# Designing a Nanobody Against an MPN Domain: A Worked Example

A flat protein surface that mixes greasy, acidic and polar patches sets a binder several problems at once. The target here, an MPN domain-containing protein from a Deltaproteobacteria bacterium, has such a surface. Its exposed tryptophan and prolines invite packing, its glutamates repel negative charge, and its loops offer backbone groups for hydrogen bonds.

Target sequence: MVIGIYLSTLELMRDLKISSYVLDMMLRHAEREYPNEACGIVIGPKTKRVALGVFPVKNIQDELHARDPQRYPRQAKTAYQMDPKEVKVVEKEAESKAFEPKLFYHSHPDHAVYFSDEDKAMACPWGEPSYPEVGHVVISVEQGKARAASEFYWNSMTKTFEERKLR

The binder was a nanobody, a single antibody domain that makes most of its contacts through three loops, CDR1 to CDR3. Residues are numbered sequentially along each chain.

Starting nanobody: EVQLVESGGGLVQAGGSLRLFCAASGFTFSTYDTAWLRQAPGKRREWVALIKKDGSIKYADSVKDRFTISRDNAKNTVSLQMNSLKPEDTAIYFCARFDWGGNLLWGQGTQVTVSS

Predicted complex (target, then binder):
């Protein structure tokens, strides 16, 4: 019996598994921080394409604005900066489990889901992402309720971010 | 407190050299990816040179073979040796640290001016 080999269409699909539980944890965190931007990190096994551990991270944007308003002119309602101490804790946790970052997330209070030119510039400090395998989840929170969320992920073949709707 | 302080900028003739330094407090450079960025008047900030925590290095095409980034773990500093300087290298140079989350921490910057 001869089994033929078919050329499959190579689909550019985002195949990172994000359970509804993991998504809901990000959404609830975003709602709790309203009217400020929430931010955080989701980690998972290096050996599997799955997002498992959600780690909310303190947004220190207002503290930075208070100390240096010229460098940080925006406040936590429209910008975020992750607390580097808490980021380091998440890095250590991931190392201890042989995990890696899978998603970085933040919220847009009273604005739609989109990945702005500024978001892209910060993600791509040398023209390509610092973490090309990590997706960026943006959550829209309107009047204290999460209304939409999308993942923006890097396509290394087209050198662009693509959107996958999550809610 | 986490801080980056750049130094070593100044006025130099075209073809000359400068060495920039970046000192960190509140963290260790060897545990982060670090870069030099620059911003000329009226232009967007652009990256110049990168040293990753694993020690691998990348350069922007415009400075390749003229600039050298290095890290001194004992002194907790990152430096940028700039040779064969051109007027188009005139900019404020920033030392920057990357972490997960995509946020950059920048210093105040140091001015480099290259005269023809």
């Amino acid at each position: 019996m001869v089994i033929g080999i078919y050329l499959s269409t190579l689909e550019l699909m985002r195949d990172l598994k994000i359970s509804s539980y993991v998504l809901d944890m990000m959404l609830r965190h975003a709602e709790r921080e309203y009217p400020n931007e929430a931010c955080g990190i989701v980690i998972g096994p290096k050996t599997k394409r799955v997002a498992l551990g959600v780690f909310p991270v303190k947004n220190i944007q207002d503290e930075l604005h208070a100390r240096d308003p010229q460098r940080y002119p925006r406040q936590a309602k429209t910008a975020y900066q992750m607390d580097p101490k808490e980021v380091k804790v998440v890095e250590k946790e991931a190392e201890s489990k042989a995990f890696e970052p899978k998603l970085f997330y933040h919220s847009h209070p009273d604005h739609a889901v989109y990945f702005s030119d500024e978001d892209k510039a910060m993600a791509c400090p040398w023209g390509e992402p610092s973490y090309p395998e990590v997706g960026h989840v943006v959550i829209s929170v309107e009047q204290g309720k999460a209304r939409a969320a999308s993942e923006f992920y890097w396509n290394s073949m087209t050198k662009t971010f693509e959107e996958r709707k999550l809610r | 407190e986490v801080q980056l302080v750049e130094s070593g900028g100044g006025l130099v003739q075209a073809g000359g050299s400068l060495r920039l330094f970046c000192a960190a407090s509140g963290f260790t450079f060897s545990t982060y990816d670090t870069a030099w960025l620059r911003q000329a008047p009226g232009k967007r900030r652009e990256w110049v040179a990168l040293i990753k925590k694993d020690g691998s290095i990348k350069y922007a095409d415009s400075v390749k073979d003229r600039f050298t980034i290095s890290r001194d773990n004992a002194k907790n500093t990152v430096s940028l040796q700039m040779n064969s300087l051109k007027p188009e290298d005139t900019a404020i140079y920033f030392c920057a640290r990357f972490d997960w989350g995509g946020n950059l921490l920048w210093g105040q910057g140091t001015q480099v001016t290259v005269s023809s």

In the starting model, the binder's W100, in CDR3, packed among the target's I41, V87, V90, E91, P101, F104 and Y131. The binder's F98 packed on the target's P125 and W126, and W47 and L50 also met W126. Every structure and every change in binding described here was computed; none was measured in a laboratory. Each step was compared with the best design so far.

## Step 1: G101H

This step mutated G101, in CDR3, to histidine. The thing to know about G101H is that it was predicted to weaken the interaction with the target, so the mutation was not kept. G101 had only grazed the target's Y80, M82 and F104. H101 hydrogen-bonded to Y80 and packed on all three, as well as on M122, while the binder's N103 lost its packing on Q81. The added contacts do not explain the decline. One inference is that a bulky side chain fitted poorly where glycine had been.

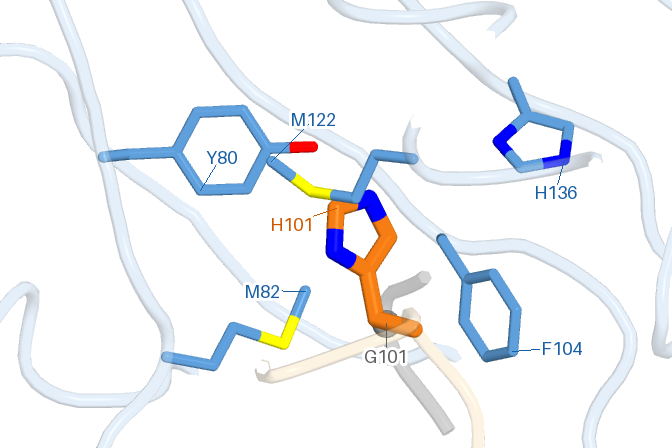
G101H, with the old side chain in gray, the new one in orange and the target's Y80, M82, F104, M122 and H136 in blue. These views use one predicted model apiece and draw its polar contacts as dashes; the text goes by what most predictions agree on, which may be fewer bonds.

## Step 2: K53R and L104R

Two mutations were made together, K53R in CDR2 and L104R in CDR3. Predicted change in binding: an increase. Both were carried forward. K53 had made no steady contact, whereas R53 hydrogen-bonded to the backbone of the target's S130 and to Y131, on which it also packed. L104 had only brushed Q81 and M122, and R104 hydrogen-bonded to the backbone of A121 and M122. The binder also shifted in its pose, bringing D33 onto W126. Arginine's long, charged side chain probably suited these polar backbone groups, but the two mutations' shares cannot be separated.

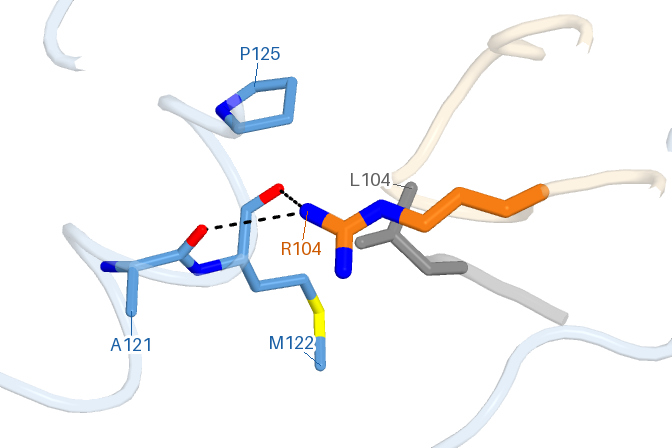
L104R, shown with the target's A121, M122 and P125.

## Step 3: D99S

Here D99, in CDR3, became serine. Modeling suggested that, upon D99S, the binder gained affinity for the target, and the mutation was carried forward. The contacts at the position itself were slight: D99 had lightly touched the target's Y131, and S99 lightly touched V87, E91 and Y131. Elsewhere, the binder's D33 gained a hydrogen bond to S130. That bond may have contributed, but the contacts explain the gain only in part.

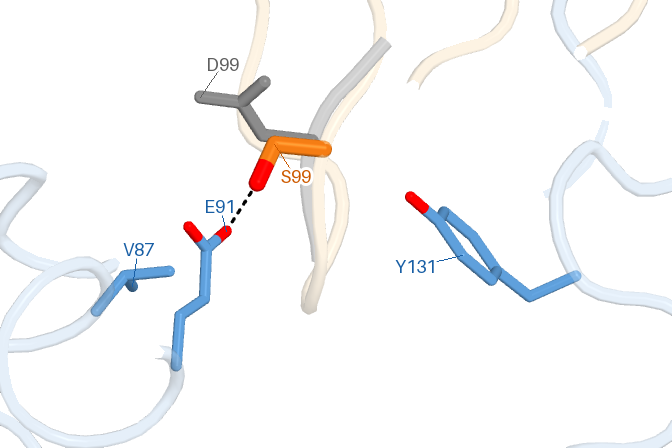
D99S, shown with the target's V87, E91 and Y131.

## Step 4: F98Q

This step mutated F98, in CDR3, to glutamine. Scoring of F98Q placed it below the best design so far in predicted binding, and it was set aside. F98 had packed on the target's P125 and W126. Q98 kept that packing, extended it to S130 and hydrogen-bonded to the backbone of M122. In exchange, D33 lost its hydrogen bond to S130, and R104 lost its bonds to the backbone of A121 and M122. Perhaps one new polar contact did not repay the several lost elsewhere.

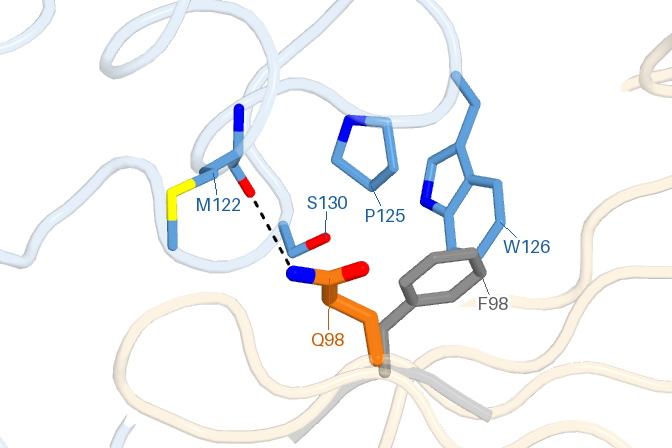
F98Q, shown with the target's M122, P125, W126 and S130.

## Step 5: F98Q and S99D

F98Q was tried again, now with S99D, which restored the starting aspartate. The predicted outcome was a large loss of binding to the target, and neither mutation was kept. Q98 hydrogen-bonded to the backbone of M122 and to S130, while its own backbone bonded to Y131. D99 packed on V87 but placed its negative charge near that of E91. Meanwhile D33 lost both its packing on W126 and its bond to S130. The contacts at 98 improved, so they do not account for so large a loss; the clearest deficit lay at D33.

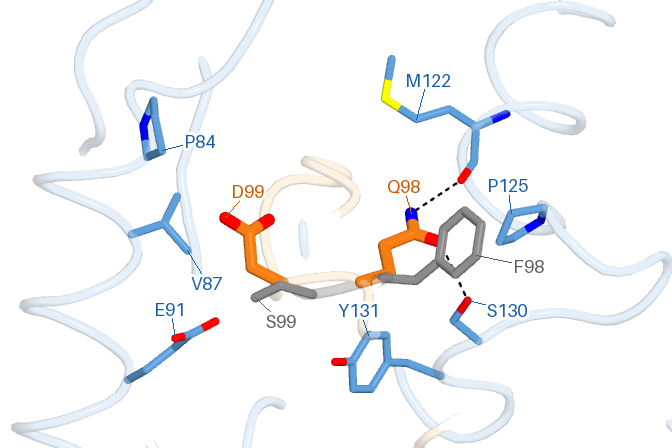
F98Q and S99D, shown with the target's P84, V87, E91, M122, P125, S130 and Y131.

## Step 6: F98Q and R104L

This step paired F98Q with R104L, both in CDR3. It would seem that the pair left predicted affinity for the target lower, and the best design so far stood. Q98 again bonded to the backbone of M122 and to S130. L104 packed on P125 and W126 but gave up arginine's hydrogen bonds to the backbone of A121 and M122. The binder's A35 and L37 gained packing on W126, and K52 formed a salt bridge with E128. Because F98Q alone had also been predicted to be worse, the decline cannot be assigned to R104L.

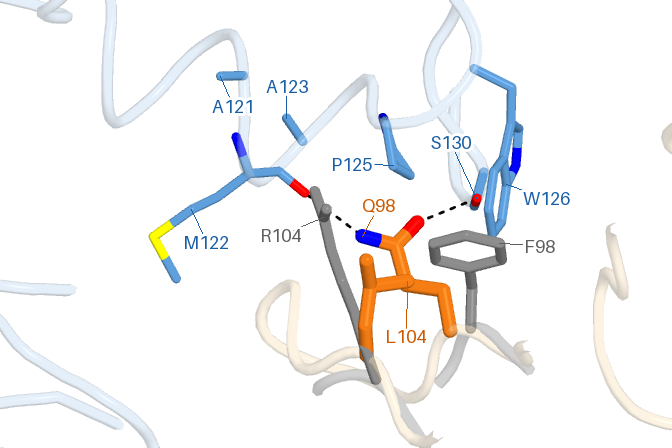
F98Q and R104L, shown with the target's A121, M122, A123, P125, W126 and S130.

## Step 7: Y32E and F98Y

The mutations were Y32E, in CDR1, and F98Y, in CDR3. The thing to know about this pair is that it was predicted to weaken the interaction with the target severely; it was not kept. Y32 had packed on the target's E91 and hydrogen-bonded to it. E32 formed a salt bridge with K88 instead, but its negative charge sat close to E91. Y98 still packed on P125, without F98's contact with W126. Repulsion between E32 and E91 is a likely cost, though F98Y may have added to it.

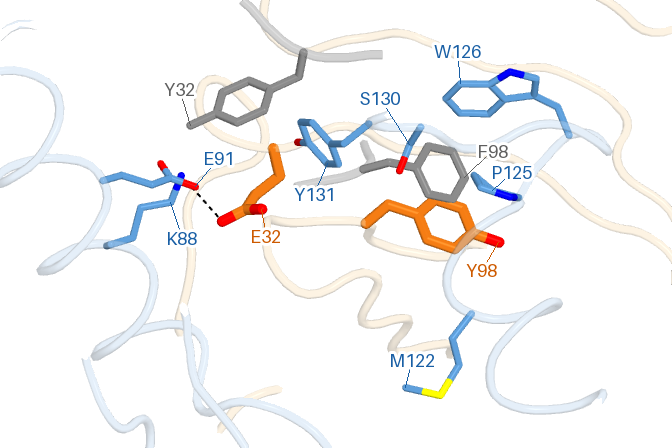
Y32E and F98Y, shown with the target's K88, E91, M122, P125, W126, S130 and Y131.

## Step 8: Y32D and R53Y

Y32D, in CDR1, was combined with R53Y, in CDR2. Predicted change in binding: a large decrease. The best design so far was unchanged. D32 made a salt bridge with the target's K88 and, like E32 before it, brought a negative charge close to E91. Y53 made no steady contact, so R53's hydrogen bond to the backbone of S130 and its packing on Y131 disappeared. D33 also lost its contacts with W126 and S130. Like charges at E91 and the missing arginine contacts both plausibly hurt, in unknown proportion.

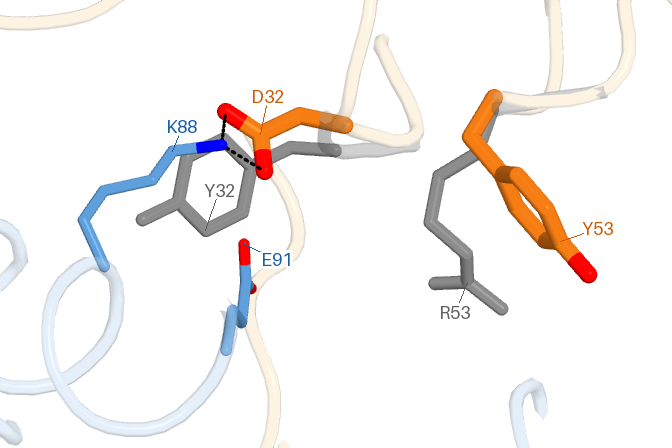
Y32D and R53Y, with the old binder laid onto the new pose, shown with the target's K88 and E91.

## Step 9: G101L

G101 was mutated again, this time to leucine. Modeling suggested that, upon G101L, the binder lost much of its affinity for the target, and the mutation was dropped. L101 packed on the target's F104, M122, A123 and H136, where glycine had made only light contacts. Elsewhere, D33 lost its bond to S130 and N103 its bond to the backbone of M82. As with histidine, more contact at 101 did not bring better predicted binding, which is consistent with a position that tolerates bulk poorly.

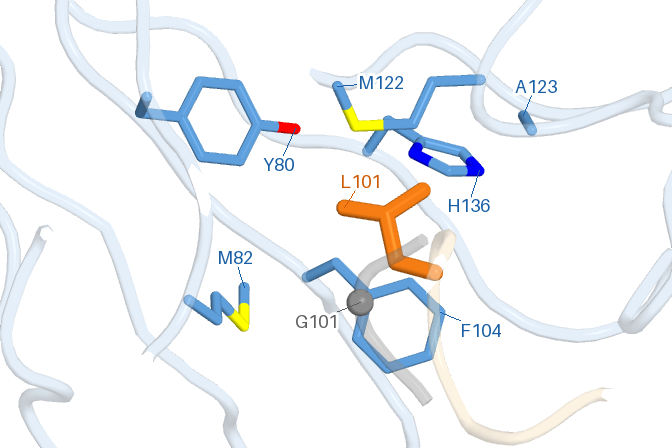
G101L, shown with the target's Y80, M82, F104, M122, A123 and H136.

## Step 10: R104F

This step mutated the binder's R104 to phenylalanine. Scoring of R104F placed it about level with the best design so far in predicted binding, and it was not carried forward. R104 had packed on the target's P125 and hydrogen-bonded to the backbone of A121 and M122. The new phenylalanine only grazed Q81. D33 and F98 also lost their packing on W126, while G101 gained a backbone hydrogen bond to Y80 and W106 packed on R71. Perhaps these gains offset the losses; at the least, arginine's bonds did not look indispensable.

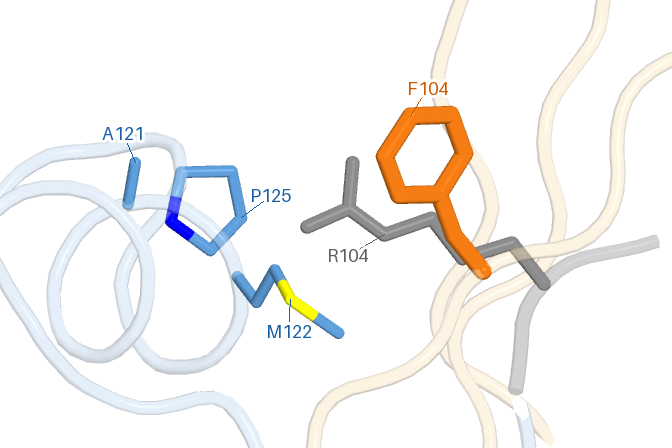
R104F, shown with the target's A121, M122 and P125.

## Step 11: R53L and N103G

R53L, in CDR2, was paired with N103G, in CDR3. The predicted outcome was a large loss of binding to the target, and neither mutation was kept. R53 had bonded to the backbone of S130 and packed on Y131; L53 made no steady contact. N103 had hydrogen-bonded to the backbone of M82, and G103, with no side chain to offer, made no steady contact either. The loss of polar groups at both positions is a reasonable explanation, but the pair does not show which mattered more.

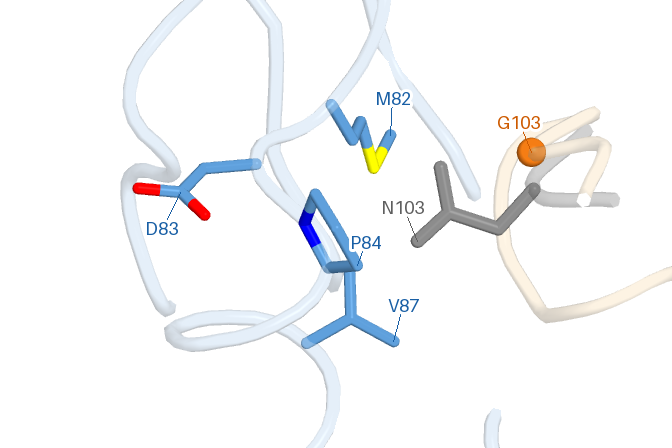
N103G, shown with the target's M82, D83, P84 and V87.

## Step 12: D33A, T34V and S99D

Three mutations were combined: D33A and T34V in CDR1, and S99D in CDR3. It would seem that together they left predicted affinity for the target lower, so none was carried forward. D33 had packed on W126 and bonded to S130. A33 packed on Y131 instead, and its backbone hydrogen-bonded to the same residue. Residue 34 made no steady contact before or after. D99 packed on V87, with its charge again near E91. R53 gained a salt bridge with E133, so the contacts leave the decline largely unexplained.

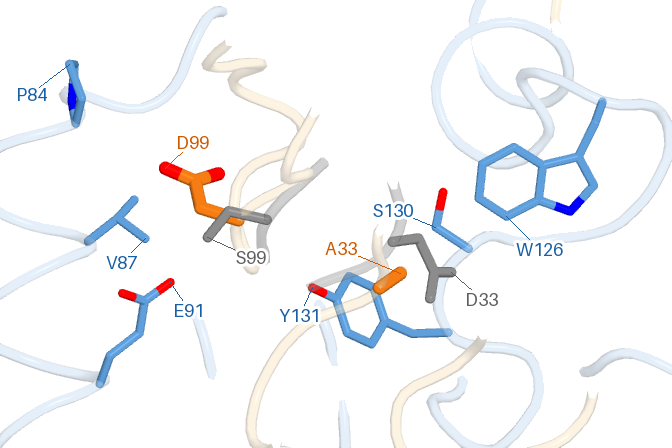
D33A and S99D, shown with the target's P84, V87, E91, W126, S130 and Y131.

## Step 13: D33M and R104M

Methionine was placed at two positions, D33M in CDR1 and R104M in CDR3. The thing to know about this pair is that it was predicted to weaken the interaction with the target greatly, and it was set aside. M33 kept the packing on W126 but lost the hydrogen bond to S130. M104 only grazed Q81, giving up R104's bonds to the backbone of A121 and M122. F98 also lost its packing on W126. Methionine could not replace the polar contacts, a plausible but unisolated cause.

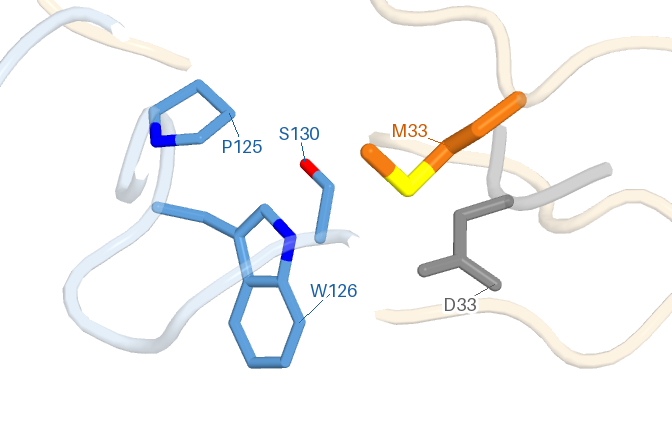
D33M, shown with the target's P125, W126 and S130.

## Step 14: D33A, F98Q and S99D

This step joined D33A, in CDR1, to F98Q and S99D, in CDR3. Predicted change in binding: a large increase. All three were carried forward. A33 packed on the target's S130 and Y131, with a backbone hydrogen bond to Y131. Q98 bonded to the backbone of M122 and to S130, kept its packing on P125 and W126, and made a backbone bond to Y131. D99 packed on V87, still near E91's like charge. The pose shifted, bringing A35 and L37 onto W126 and W47 onto G127.

Step 5 had contained the same F98Q and S99D without D33A, and was predicted to be far worse. In that setting, then, D33A made the difference. Perhaps a small, uncharged residue sat more easily against this surface than aspartate.

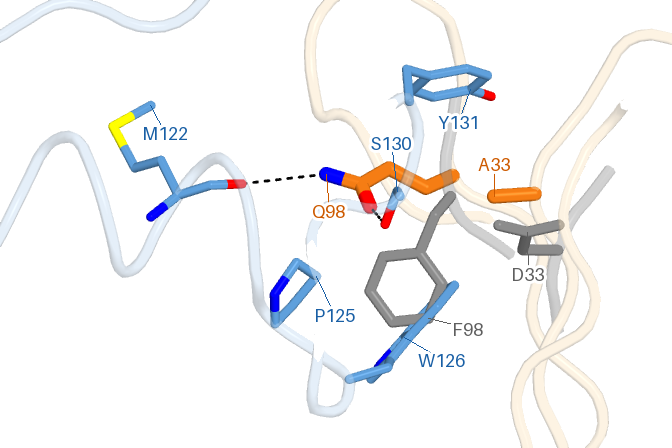
D33A and F98Q, shown with the target's M122, P125, W126, S130 and Y131.

## Step 15: R97W, W100K and G101L

Three CDR3 mutations were made together: R97W, W100K and G101L. Modeling suggested that, upon this change, the binder lost much of its affinity for the target, and the mutations were dropped. The binder's W100 had packed on the target's E91, A94, P101, F104 and Y131, with a backbone hydrogen bond to E91. R97 and G101 had made only light contacts. The model gave no trustworthy placement for the new binder, so its contacts cannot be read. Replacing a large aromatic with charged lysine may have been costly, but the three effects are not separated.

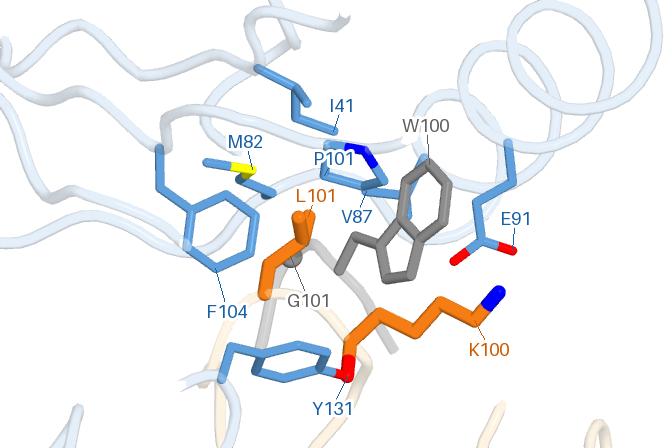
W100K and G101L, shown with the target's I41, M82, V87, E91, P101, F104 and Y131.

## Step 16: D99G

D99 was mutated to glycine. Scoring of D99G placed it far below the best design so far in predicted binding, and aspartate stayed. D99 had packed on the target's V87 despite lying near E91. G99 only grazed E91 and Y131. N103 lost its bond to the backbone of M82, although W100 gained packing on I41 and V90. Removing the side chain relieved the like charges but also removed the packing on V87, which may have been worth more in this pose.

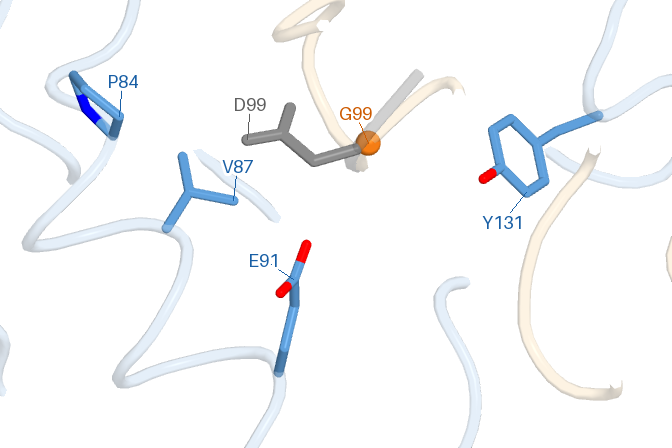
D99G, shown with the target's P84, V87, E91 and Y131.

## Step 17: R97K and W100V

The last step paired R97K with W100V, both in CDR3. The predicted outcome was a loss of binding to the target, and neither mutation was kept. K97 grazed W126 just as R97 had. V100 kept the backbone hydrogen bond to E91 and the packing on E91, P101, F104 and Y131, but lost A94. R53 also lost its salt bridge with E100 and its packing on P101. Valine's smaller, non-aromatic side chain probably filled the site less well.

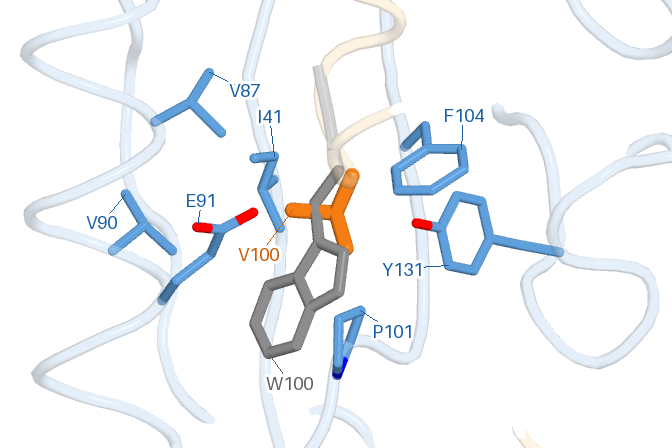
W100V, shown with the target's I41, V87, V90, E91, P101, F104 and Y131.

## The final design

The best design overall was the one from step 14, predicted to bind far better than the start. It differed from the starting nanobody by D33A, K53R, F98Q and L104R; residue 99 had returned to aspartate.

Final nanobody: EVQLVESGGGLVQAGGSLRLFCAASGFTFSTYATAWLRQAPGKRREWVALIKRDGSIKYADSVKDRFTISRDNAKNTVSLQMNSLKPEDTAIYFCARQDWGGNRLWGQGTQVTVSS

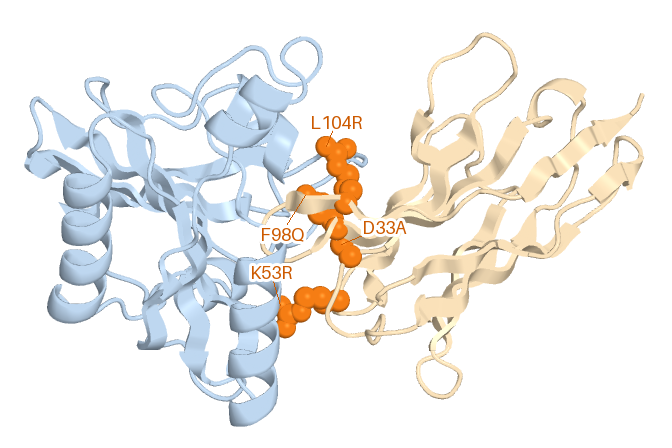
The whole final complex, with the target in pale blue, the binder in pale orange and the side chains that differ from the start as orange spheres.

## What this target wants from a binder

The predictions favor a large aromatic at 100, set among the target's E91, A94, P101, F104 and Y131. Both replacements, lysine and valine, came out worse, though each arrived with other mutations. At 32 they favor tyrosine, which can pack on E91 and hydrogen-bond to it. Acidic residues there fared badly in two combinations, despite a salt bridge with K88.

At 53, arginine reached the acidic and polar loops, forming salt bridges with E100 and E133 in the final model. Tyrosine and leucine lost its contacts, again in combinations. Around W126, the final design gathered small and greasy residues: A35, L37, W47, L50 and A96.

Positions 33, 98 and 99 are best considered together. Glutamine at 98 was predicted to hurt alone but belonged to the best design once alanine replaced D33. At 99, serine helped in one setting and aspartate served in another, while glycine was much worse in the final one. A mutation rejected in one background may therefore deserve another trial in a new one.

The predictions advise against bulk at 101, where histidine and leucine each fell short alone. Asparagine at 103 is worth keeping for its bond to the backbone of M82, though its removal was tested only alongside R53L. Position 104 seems more forgiving, since phenylalanine roughly matched arginine there.